# Tuning an antibody Fv against a helix-turn-helix protein

The starting design is an antibody Fv that sits against a mostly helical, positively charged face of its target, an HTH domain-containing protein from Cytophagales.

Target sequence: MEKYITRLAVVDKMIRRKATGSPKELSQKLQISESTVFRLMRTLKANMGLKIEWSAKHHSYVYTSDSQKFNLDRLILSSEE

Starting design: VH: QVQLVQSGAEVKKPGASVKVSCKASGYTITSYFIHWVRQAPGQGLEWIGEFYASTGNKNYNEKFKSKATMTVDTSTNTAYMELSSLRSEDTAVYYCASGGLGLILLAMAYWGQGTLVTVSS VL: DIQMTQSPSSLSASVGDRVTITCSASSSVDSVYWYQQKPGKAPKLLIYDASNLESGVPSRFSGSGSGTDYTFTISSLQPEDIATYYCQQDLDTPWTFGQGTKVEIK

This is the structural model for those sequences.
């Protein structure tokens, strides 16, 4: 759990800096499986409500909206429903 | 393991340019942010900029945007920083640094030994 | 730009003393890194994400804090801990360091 939350924060910063690479490339950098990368992305998109799309121009996932921001409190609160 | 080896000390006159190299081993440099940090004599650390070569993403500290130019030669796994129009206040040790793997990906986890650039008349 | 202010600028302590360094950000940041720079050497990462020790870092080093206020502690100062310590914010460019805290032995 502790490592998963730290990984979420790292992925958020990589998306903001437009430097994630592909899911395979990101999995190699983070030393995790691609399935864990997809789980982290789903947590950001679904559980935390962040708008993320692939950008061929940047060779990275990017945020497409600033209306929602990374916030671990949203992850905790989302489990109450 | 990961090692960053920088080029040797340089002595330059005001108005000249210098190009500092940072050769990486133990990983592929283009897959990580490579940072440049300076430290003037007796002073603290000052971030110059970062370069992520696989996507071409560069971010400069605005203070250094007209002074420093960062490049990467992927064939030699080497990062470079060129400083132009040198002045005496550019005298400093210049470090390259990179992220690690896993949880330290975004940290400045590995550092070169530093390159002293001295600018004097 | 996010400014990082360390306190104190320098300190002198005896072997075995508890040493505490603070780092205050001009606005809320996600976390901080802590670096050790021994005389004549490059900086070395000690702590990432405010409280996590890098591999091989002795357990006498610790970090805590959130938002604008962060603390770095050496629980029992050793002679090899003579260094300057820097915090660095991890939220936004330009990446900024504290001005450094020089730690010396009495």
């Amino acid at each position: 759990m502790e490592k998963y939350i730290t990984r979420l924060a790292v992925v958020d910063k990589m998306i903001r800096r437009k430097a994630t690479g592909s899911p395979k490339e990101l999995s190699q950098k983070l030393q995790i499986s691609e399935s864990t990368v997809f789980r982290l992305m789903r947590t950001l998109k679904a559980n935390m409500g962040l708008k993320i799309e692939w950008s061929a121009k940047h060779h990275s996932y990017v945020y497409t909206s600033d209306s929602q921001k990374f916030n671990l409190d949203r992850l905790i609160l989302s489990s109450e429903e | 393991q990961v090692q960053l080896v920088q080029s040797g000390a340089e002595v330059k006159k005001p108005g000249a340019s210098v190009k500092v190299s940072c050769k990486a081993s133990g990983y592929t440099i283009t897959s990580y942010f490579i940072h440049w940090v300076r430290q003037a004599p007796g002073q603290g650390l000052e971030w110059i900029g970062e370069f992520y070569a696989s996507t071409g993403n560069k971010n400069y500290n605005e203070k250094f945007k007209s002074k420093a130019t960062m490049t990467v030669d992927t064939s030699t796994n080497t990062a470079y920083m060129e400083l132009s129009s040198l002045r005496s206040e550019d005298t400093a040790v210049y470090y390259c640094a990179s992220g690690g793997l896993g949880l330290i990906l975004l940290a400045m986890a590995y550092w070169g030994q530093g390159t002293l650039v001295t600018v004097s008349s | 730009d996010i400014q990082m202010t360390q306190s104190p600028s320098s300190l002198s302590a005896s072997v075995g003393d508890r040493v505490t360094i603070t780092c205050s950000a001009s606005s809320s940041v996600d976390s901080v890194y802590w670096y050790q720079q021994k005389p004549g050497k490059a900086p070395k990462l000690l702590i990432y994400d405010a409280s996590n020790l890098e591999s091989g870092v002795p357990s006498r080093f610790s970090g805590s804090g959130s938002g604008t206020d962060y603390t770095f502690t050496i629980s029992s100062l050793q002679p090899e801990d003579i260094a300057t310590y820097y915090c660095q914010q991890d939220l936004d460019t330009p990446w900024t360091f504290g001005q450094g805290t020089k730690v010396e032995i009495k």

The structures and the effects judged from them are all computed, not measured. Residues are numbered sequentially along each chain, not by an antibody scheme.

In CDR-H3, heavy-chain L105 and L106 cover a patch formed by target V10, K13, M14, K29 and L30, while L101 and L103 reach target Q31 and T6. Target R17 lies against heavy-chain F33 and light-chain W95 and forms a salt bridge with heavy-chain E50. Target K29 makes hydrogen bonds with heavy-chain S31, Y52 and G102. Light-chain D30 pairs with target K13, and light-chain D49 hydrogen-bonds to target T6.

Each mutant is made from, and compared with, the template: the best design so far.

## Heavy-chain E50K

As a result of E50K, predicted affinity decreases sharply. In the template, this CDR-H2 glutamate forms the salt bridge with target R17. The mutant has no reliable pose, so its contacts are unknown, but lysine would replace an attraction with a repulsion between positive charges. The template keeps E50.

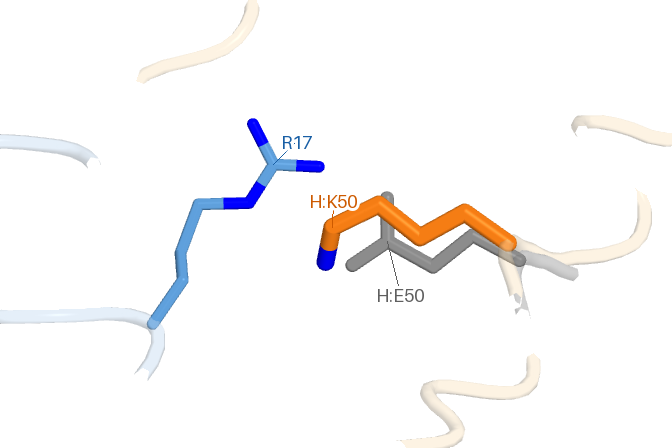
Heavy-chain E50K, laid onto the template's pose, beside target R17, with the old side chain gray, the new one orange and target residues blue. In every panel, a dashed line is a polar contact in that particular model; only those that persist from model to model count as bonds in the text.

## Heavy-chain S31Q

S31Q is predicted to make the Fv bind the target about as well as before. The CDR-H1 serine hydrogen-bonds to target K29 through its backbone, whereas the glutamine only grazes that lysine. This bond appears dispensable, and the longer side chain finds nothing useful to do. Serine stays.

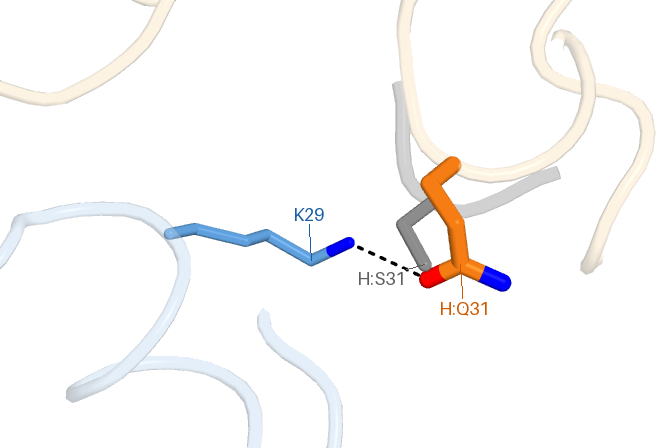
Heavy-chain S31Q near target K29.

## Heavy-chain L106Y

L106Y probably impairs binding severely. The CDR-H3 leucine rests on target V10, K13 and M14, and with tyrosine the Fv cannot be placed with confidence. A branched aliphatic side chain suits valine, methionine and the carbon stem of lysine; a rigid ring tipped with a hydroxyl may not fit the same space. The change is dropped.

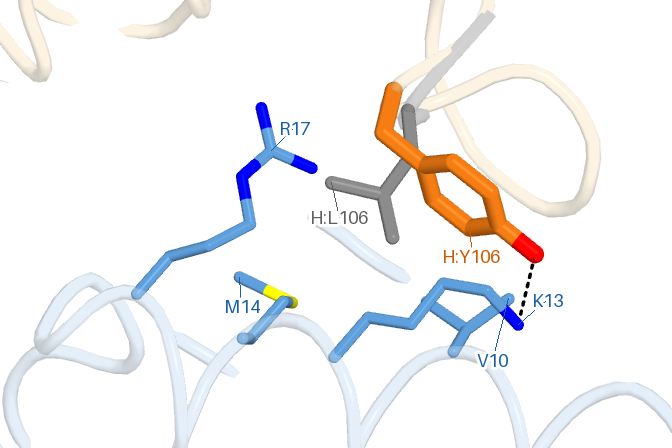
Heavy-chain L106Y with target V10, K13, M14 and R17.

## Heavy-chain T55I

Basically, T55I leaves predicted binding where it is. The CDR-H2 threonine only brushes target K18, H58 and H59. Isoleucine settles against target A19 and H59, and heavy-chain F33 gains contact with target M14. Extra contacts do not always add up to a better prediction, and the template keeps threonine.

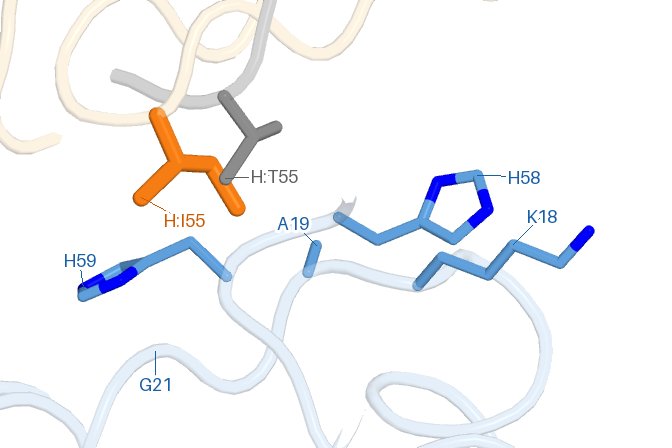
Heavy-chain T55I among target K18, A19, G21, H58 and H59.

## Heavy-chain L101D

For L101D, the model gives essentially unaltered binding to the target. Leucine and aspartate both lie against Q31 in a target loop, although the mutant loses the bond between heavy-chain S31 and target K29. Tolerance of such different side chains suggests that this CDR-H3 position is fairly exposed. Leucine stays.

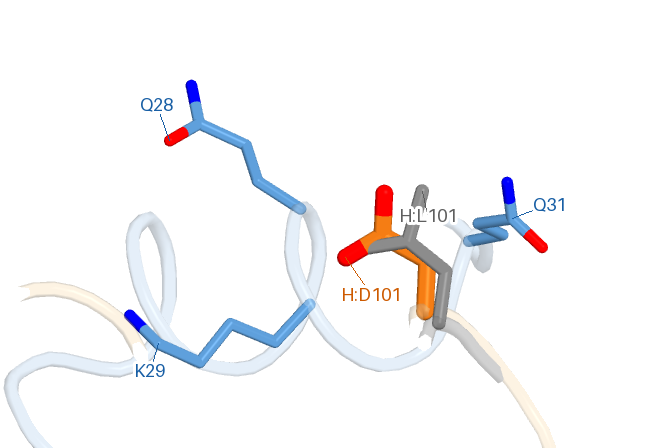
Heavy-chain L101D beside target Q28, K29 and Q31.

## Heavy-chain L106F

When L106F is modeled, the complex is destabilized. Leucine's contacts with target V10, K13 and M14 again give way to an uncertain pose. The predicted loss is smaller than with tyrosine, but it shows that the hydroxyl cannot be the whole problem. Shape seems to matter here as well as hydrophobicity, and leucine is retained.

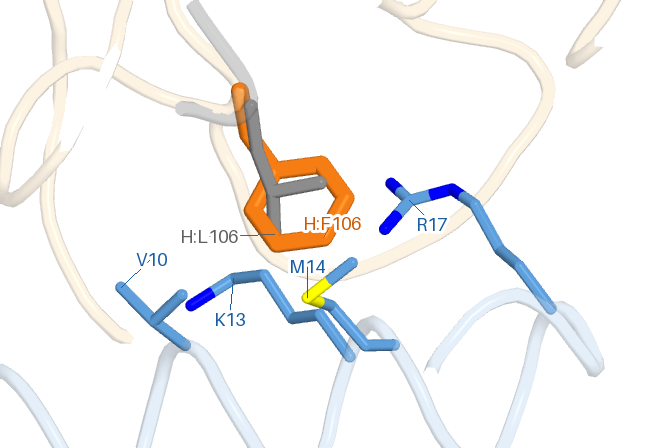
Heavy-chain L106F with target V10, K13, M14 and R17.

## Light-chain W95Y

As a result of W95Y, predicted affinity increases. The CDR-L3 tryptophan lies against target R17; tyrosine keeps that contact and adds a hydrogen bond. Its neighbors also close in on the arginine: heavy-chain L106 now touches it, and light-chain D90 gains both a salt bridge and a backbone hydrogen bond to it.

Arginine has a flat, charged tip that pairs well with aromatic rings and oxygen atoms. Tyrosine offers both, and its smaller ring may leave room for the other partners. This mutant becomes the template.

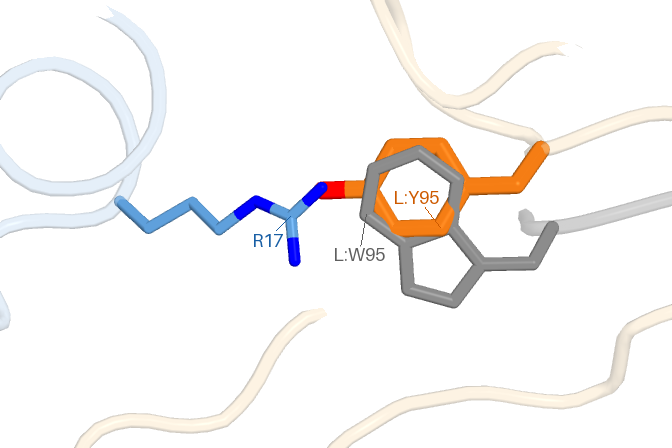
Light-chain W95Y against target R17.

## Light-chain D49T

D49T is predicted to make the Fv bind the target better. The CDR-L2 aspartate both touches and hydrogen-bonds to target T6, while threonine keeps only the packing contact. These contacts do not explain the gain. One possibility is that a neutral side chain costs less to shield from water than a carboxylate. T49 joins Y95 in the template.

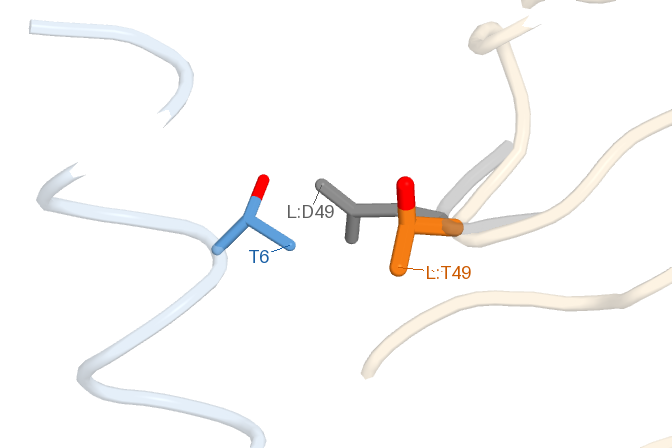
Light-chain D49T beside target T6.

## Heavy-chain S54H

S54H probably makes no real difference to binding. The CDR-H2 serine has no consistent contact with the target, and histidine reaches far enough to hydrogen-bond to target E25. A bond at the edge of an interface competes with water, which may be why this one brings no clear benefit. Serine stays.

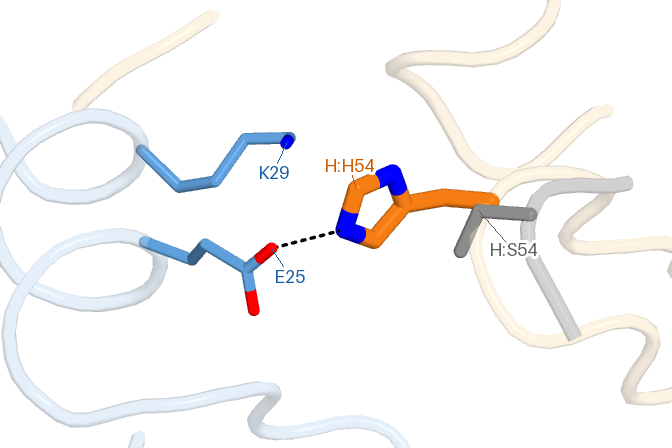
Heavy-chain S54H near target E25 and K29.

## Heavy-chain G102A

Basically, G102A pushes predicted binding downward. Glycine and alanine both make a backbone-to-backbone hydrogen bond from CDR-H3 to target K29, and alanine also touches target Q31. However, heavy-chain Y52 loses its hydrogen bond to K29. Even a methyl group may be enough to shift the close fit around this lysine, and the template keeps glycine.

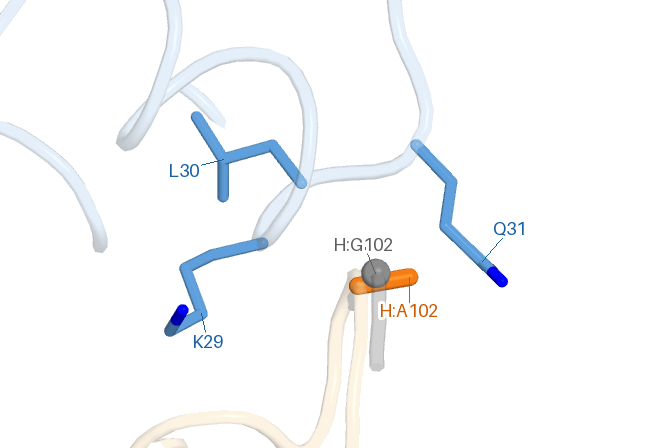
Heavy-chain G102A with target K29, L30 and Q31.

## Heavy-chain L106K

For L106K, the model gives greatly impaired binding to the target. In the current template, the leucine contacts target V10, K13, M14 and R17. The mutant yields no dependable pose. Lysine would bring a positive charge into a nonpolar contact flanked by two more positive charges, besides giving up leucine's branched shape. It is not carried forward.

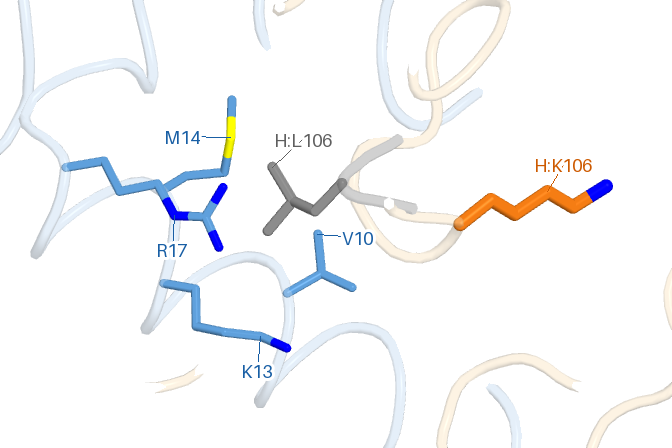
Heavy-chain L106K, laid onto the template's pose, with target V10, K13, M14 and R17.

## Heavy-chain N57V

When N57V is modeled, the complex is stabilized. The CDR-H2 asparagine hydrogen-bonds to the backbone of target R17 in the starting design, but in the current template it only skims R17 and K18. Valine instead sits against target A19. Heavy-chain T55 also comes into contact with A19, while heavy-chain F33 loses touch with it.

The likely benefit is that an underused polar group gives way to a compact nonpolar one, well matched to alanine's methyl. V57 enters the template.

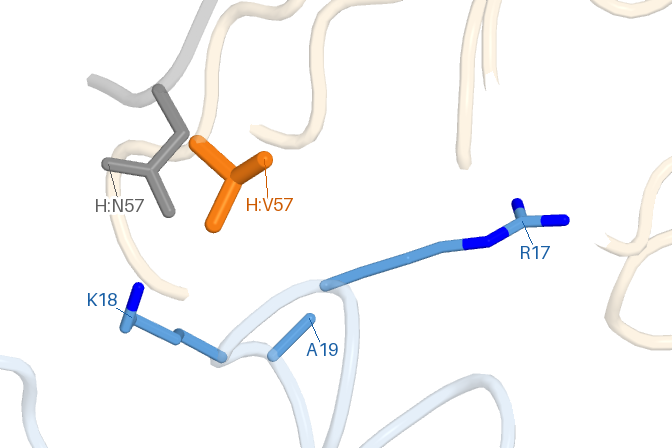
Heavy-chain N57V beside target R17, K18 and A19.

## Heavy-chain Y52R

As a result of Y52R, predicted affinity falls steeply. The CDR-H2 tyrosine lies on target M14 and A19 and hydrogen-bonds to target K29. Arginine does neither, turning instead to touch target R17 and hydrogen-bond to its backbone. The salt bridge from heavy-chain E50 to R17 disappears, and heavy-chain T55 and V57 lose A19, although F33 regains it.

The change thus seems to do double harm, removing the ring's contacts and disturbing the arginine site with another positive charge. Tyrosine stays.

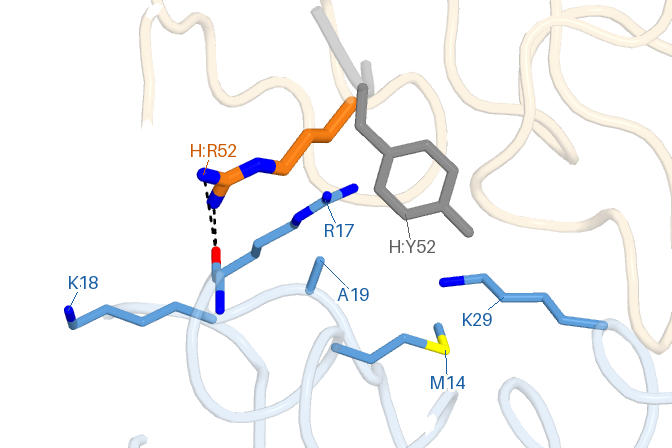
Heavy-chain Y52R among target M14, R17, K18, A19 and K29.

## Heavy-chain S54H on the V57 template

On this template, S54H is expected to make the Fv bind no differently. Serine now has a faint contact with target K29, and histidine an equally faint one with target E25, without the earlier hydrogen bond. Heavy-chain F33 regains target A19. Position 54 again looks peripheral, and serine is kept.

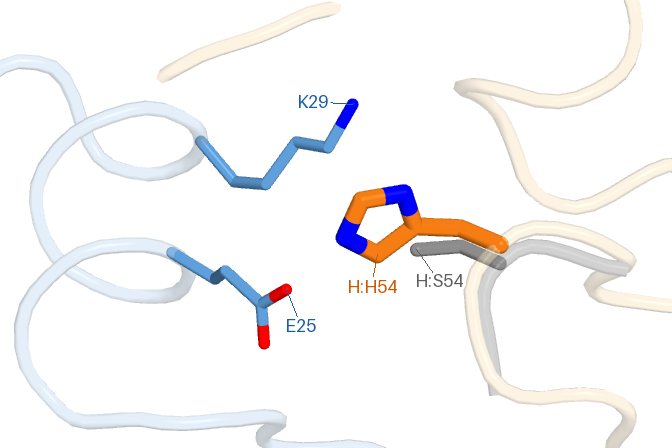
Heavy-chain S54H with target E25 and K29.

## Heavy-chain L106A

L106A probably weakens binding drastically. Alanine is likely too short to span target V10, K13, M14 and R17 as leucine does, and the mutant has no trustworthy pose. Since aromatic, charged and small replacements all fare worse, this site appears to need leucine's particular combination of size, shape and hydrophobicity. The template is unchanged.

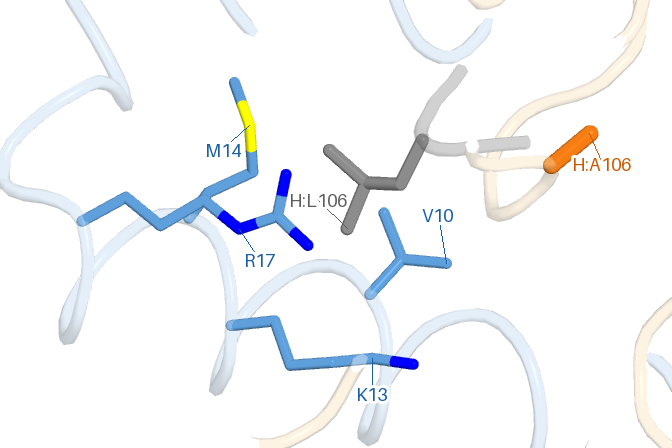
Heavy-chain L106A, laid onto the template's pose, with target V10, K13, M14 and R17.

## Heavy-chain Y52A

Basically, Y52A pushes predicted binding downward. Tyrosine's contacts with target M14, A19 and K29 vanish, and alanine makes no lasting contact of its own. Heavy-chain S31 also loses its bond to K29, and light-chain D30 no longer packs against target K13, while heavy-chain F33 picks up A19.

The predicted loss is milder than with arginine. This suggests that the tyrosine contributes in its own right and that a positive charge here adds a further penalty. Y52 is retained.

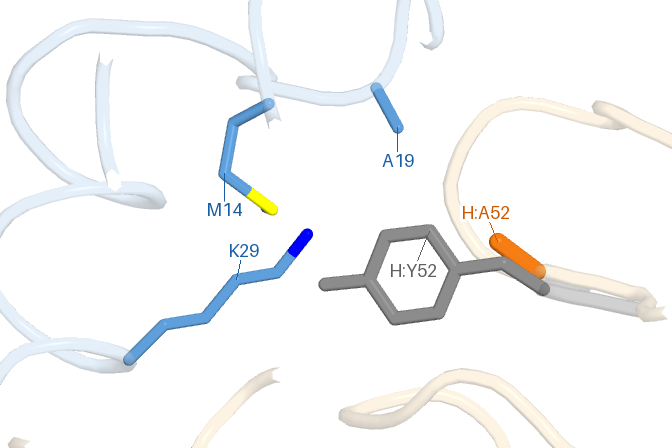
Heavy-chain Y52A with target M14, A19 and K29.

## The resulting design

The best design carries light-chain W95Y and D49T together with heavy-chain N57V. It is predicted to bind far better than the starting design, with moderate confidence in the modeled interface.

Final design: VH: QVQLVQSGAEVKKPGASVKVSCKASGYTITSYFIHWVRQAPGQGLEWIGEFYASTGVKNYNEKFKSKATMTVDTSTNTAYMELSSLRSEDTAVYYCASGGLGLILLAMAYWGQGTLVTVSS VL: DIQMTQSPSSLSASVGDRVTITCSASSSVDSVYWYQQKPGKAPKLLIYTASNLESGVPSRFSGSGSGTDYTFTISSLQPEDIATYYCQQDLDTPYTFGQGTKVEIK

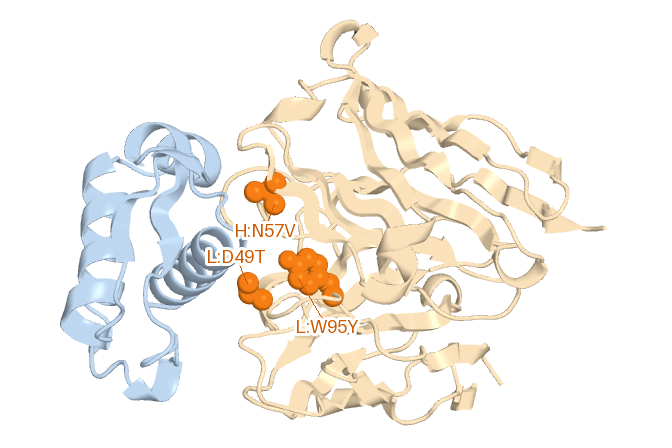
The whole final complex, with the target pale blue, the Fv pale orange and the side chains that differ from the start as orange spheres.

## What this target wants from a binder

The predictions favor surrounding target R17 with acidic and aromatic partners: heavy-chain E50 and light-chain D90 for salt bridges, and light-chain Y95 for a ring and a hydrogen bond. Beside it, they favor leucine at heavy-chain 106, covering target V10, K13 and M14.

Around target K29, they favor tyrosine at heavy-chain 52, which also reaches M14 and A19, and glycine at heavy-chain 102. A small nonpolar valine at heavy-chain 57 suits target A19, and neutral threonine at light-chain 49 is preferred to aspartate opposite target T6.

The changes to avoid are positive charges at heavy-chain 50, 52 or 106, aromatic rings at 106, and alanine at 52, 102 or 106. Heavy-chain 31, 54, 55 and 101 tolerate the substitutions tried, but none of these brings a clear predicted gain.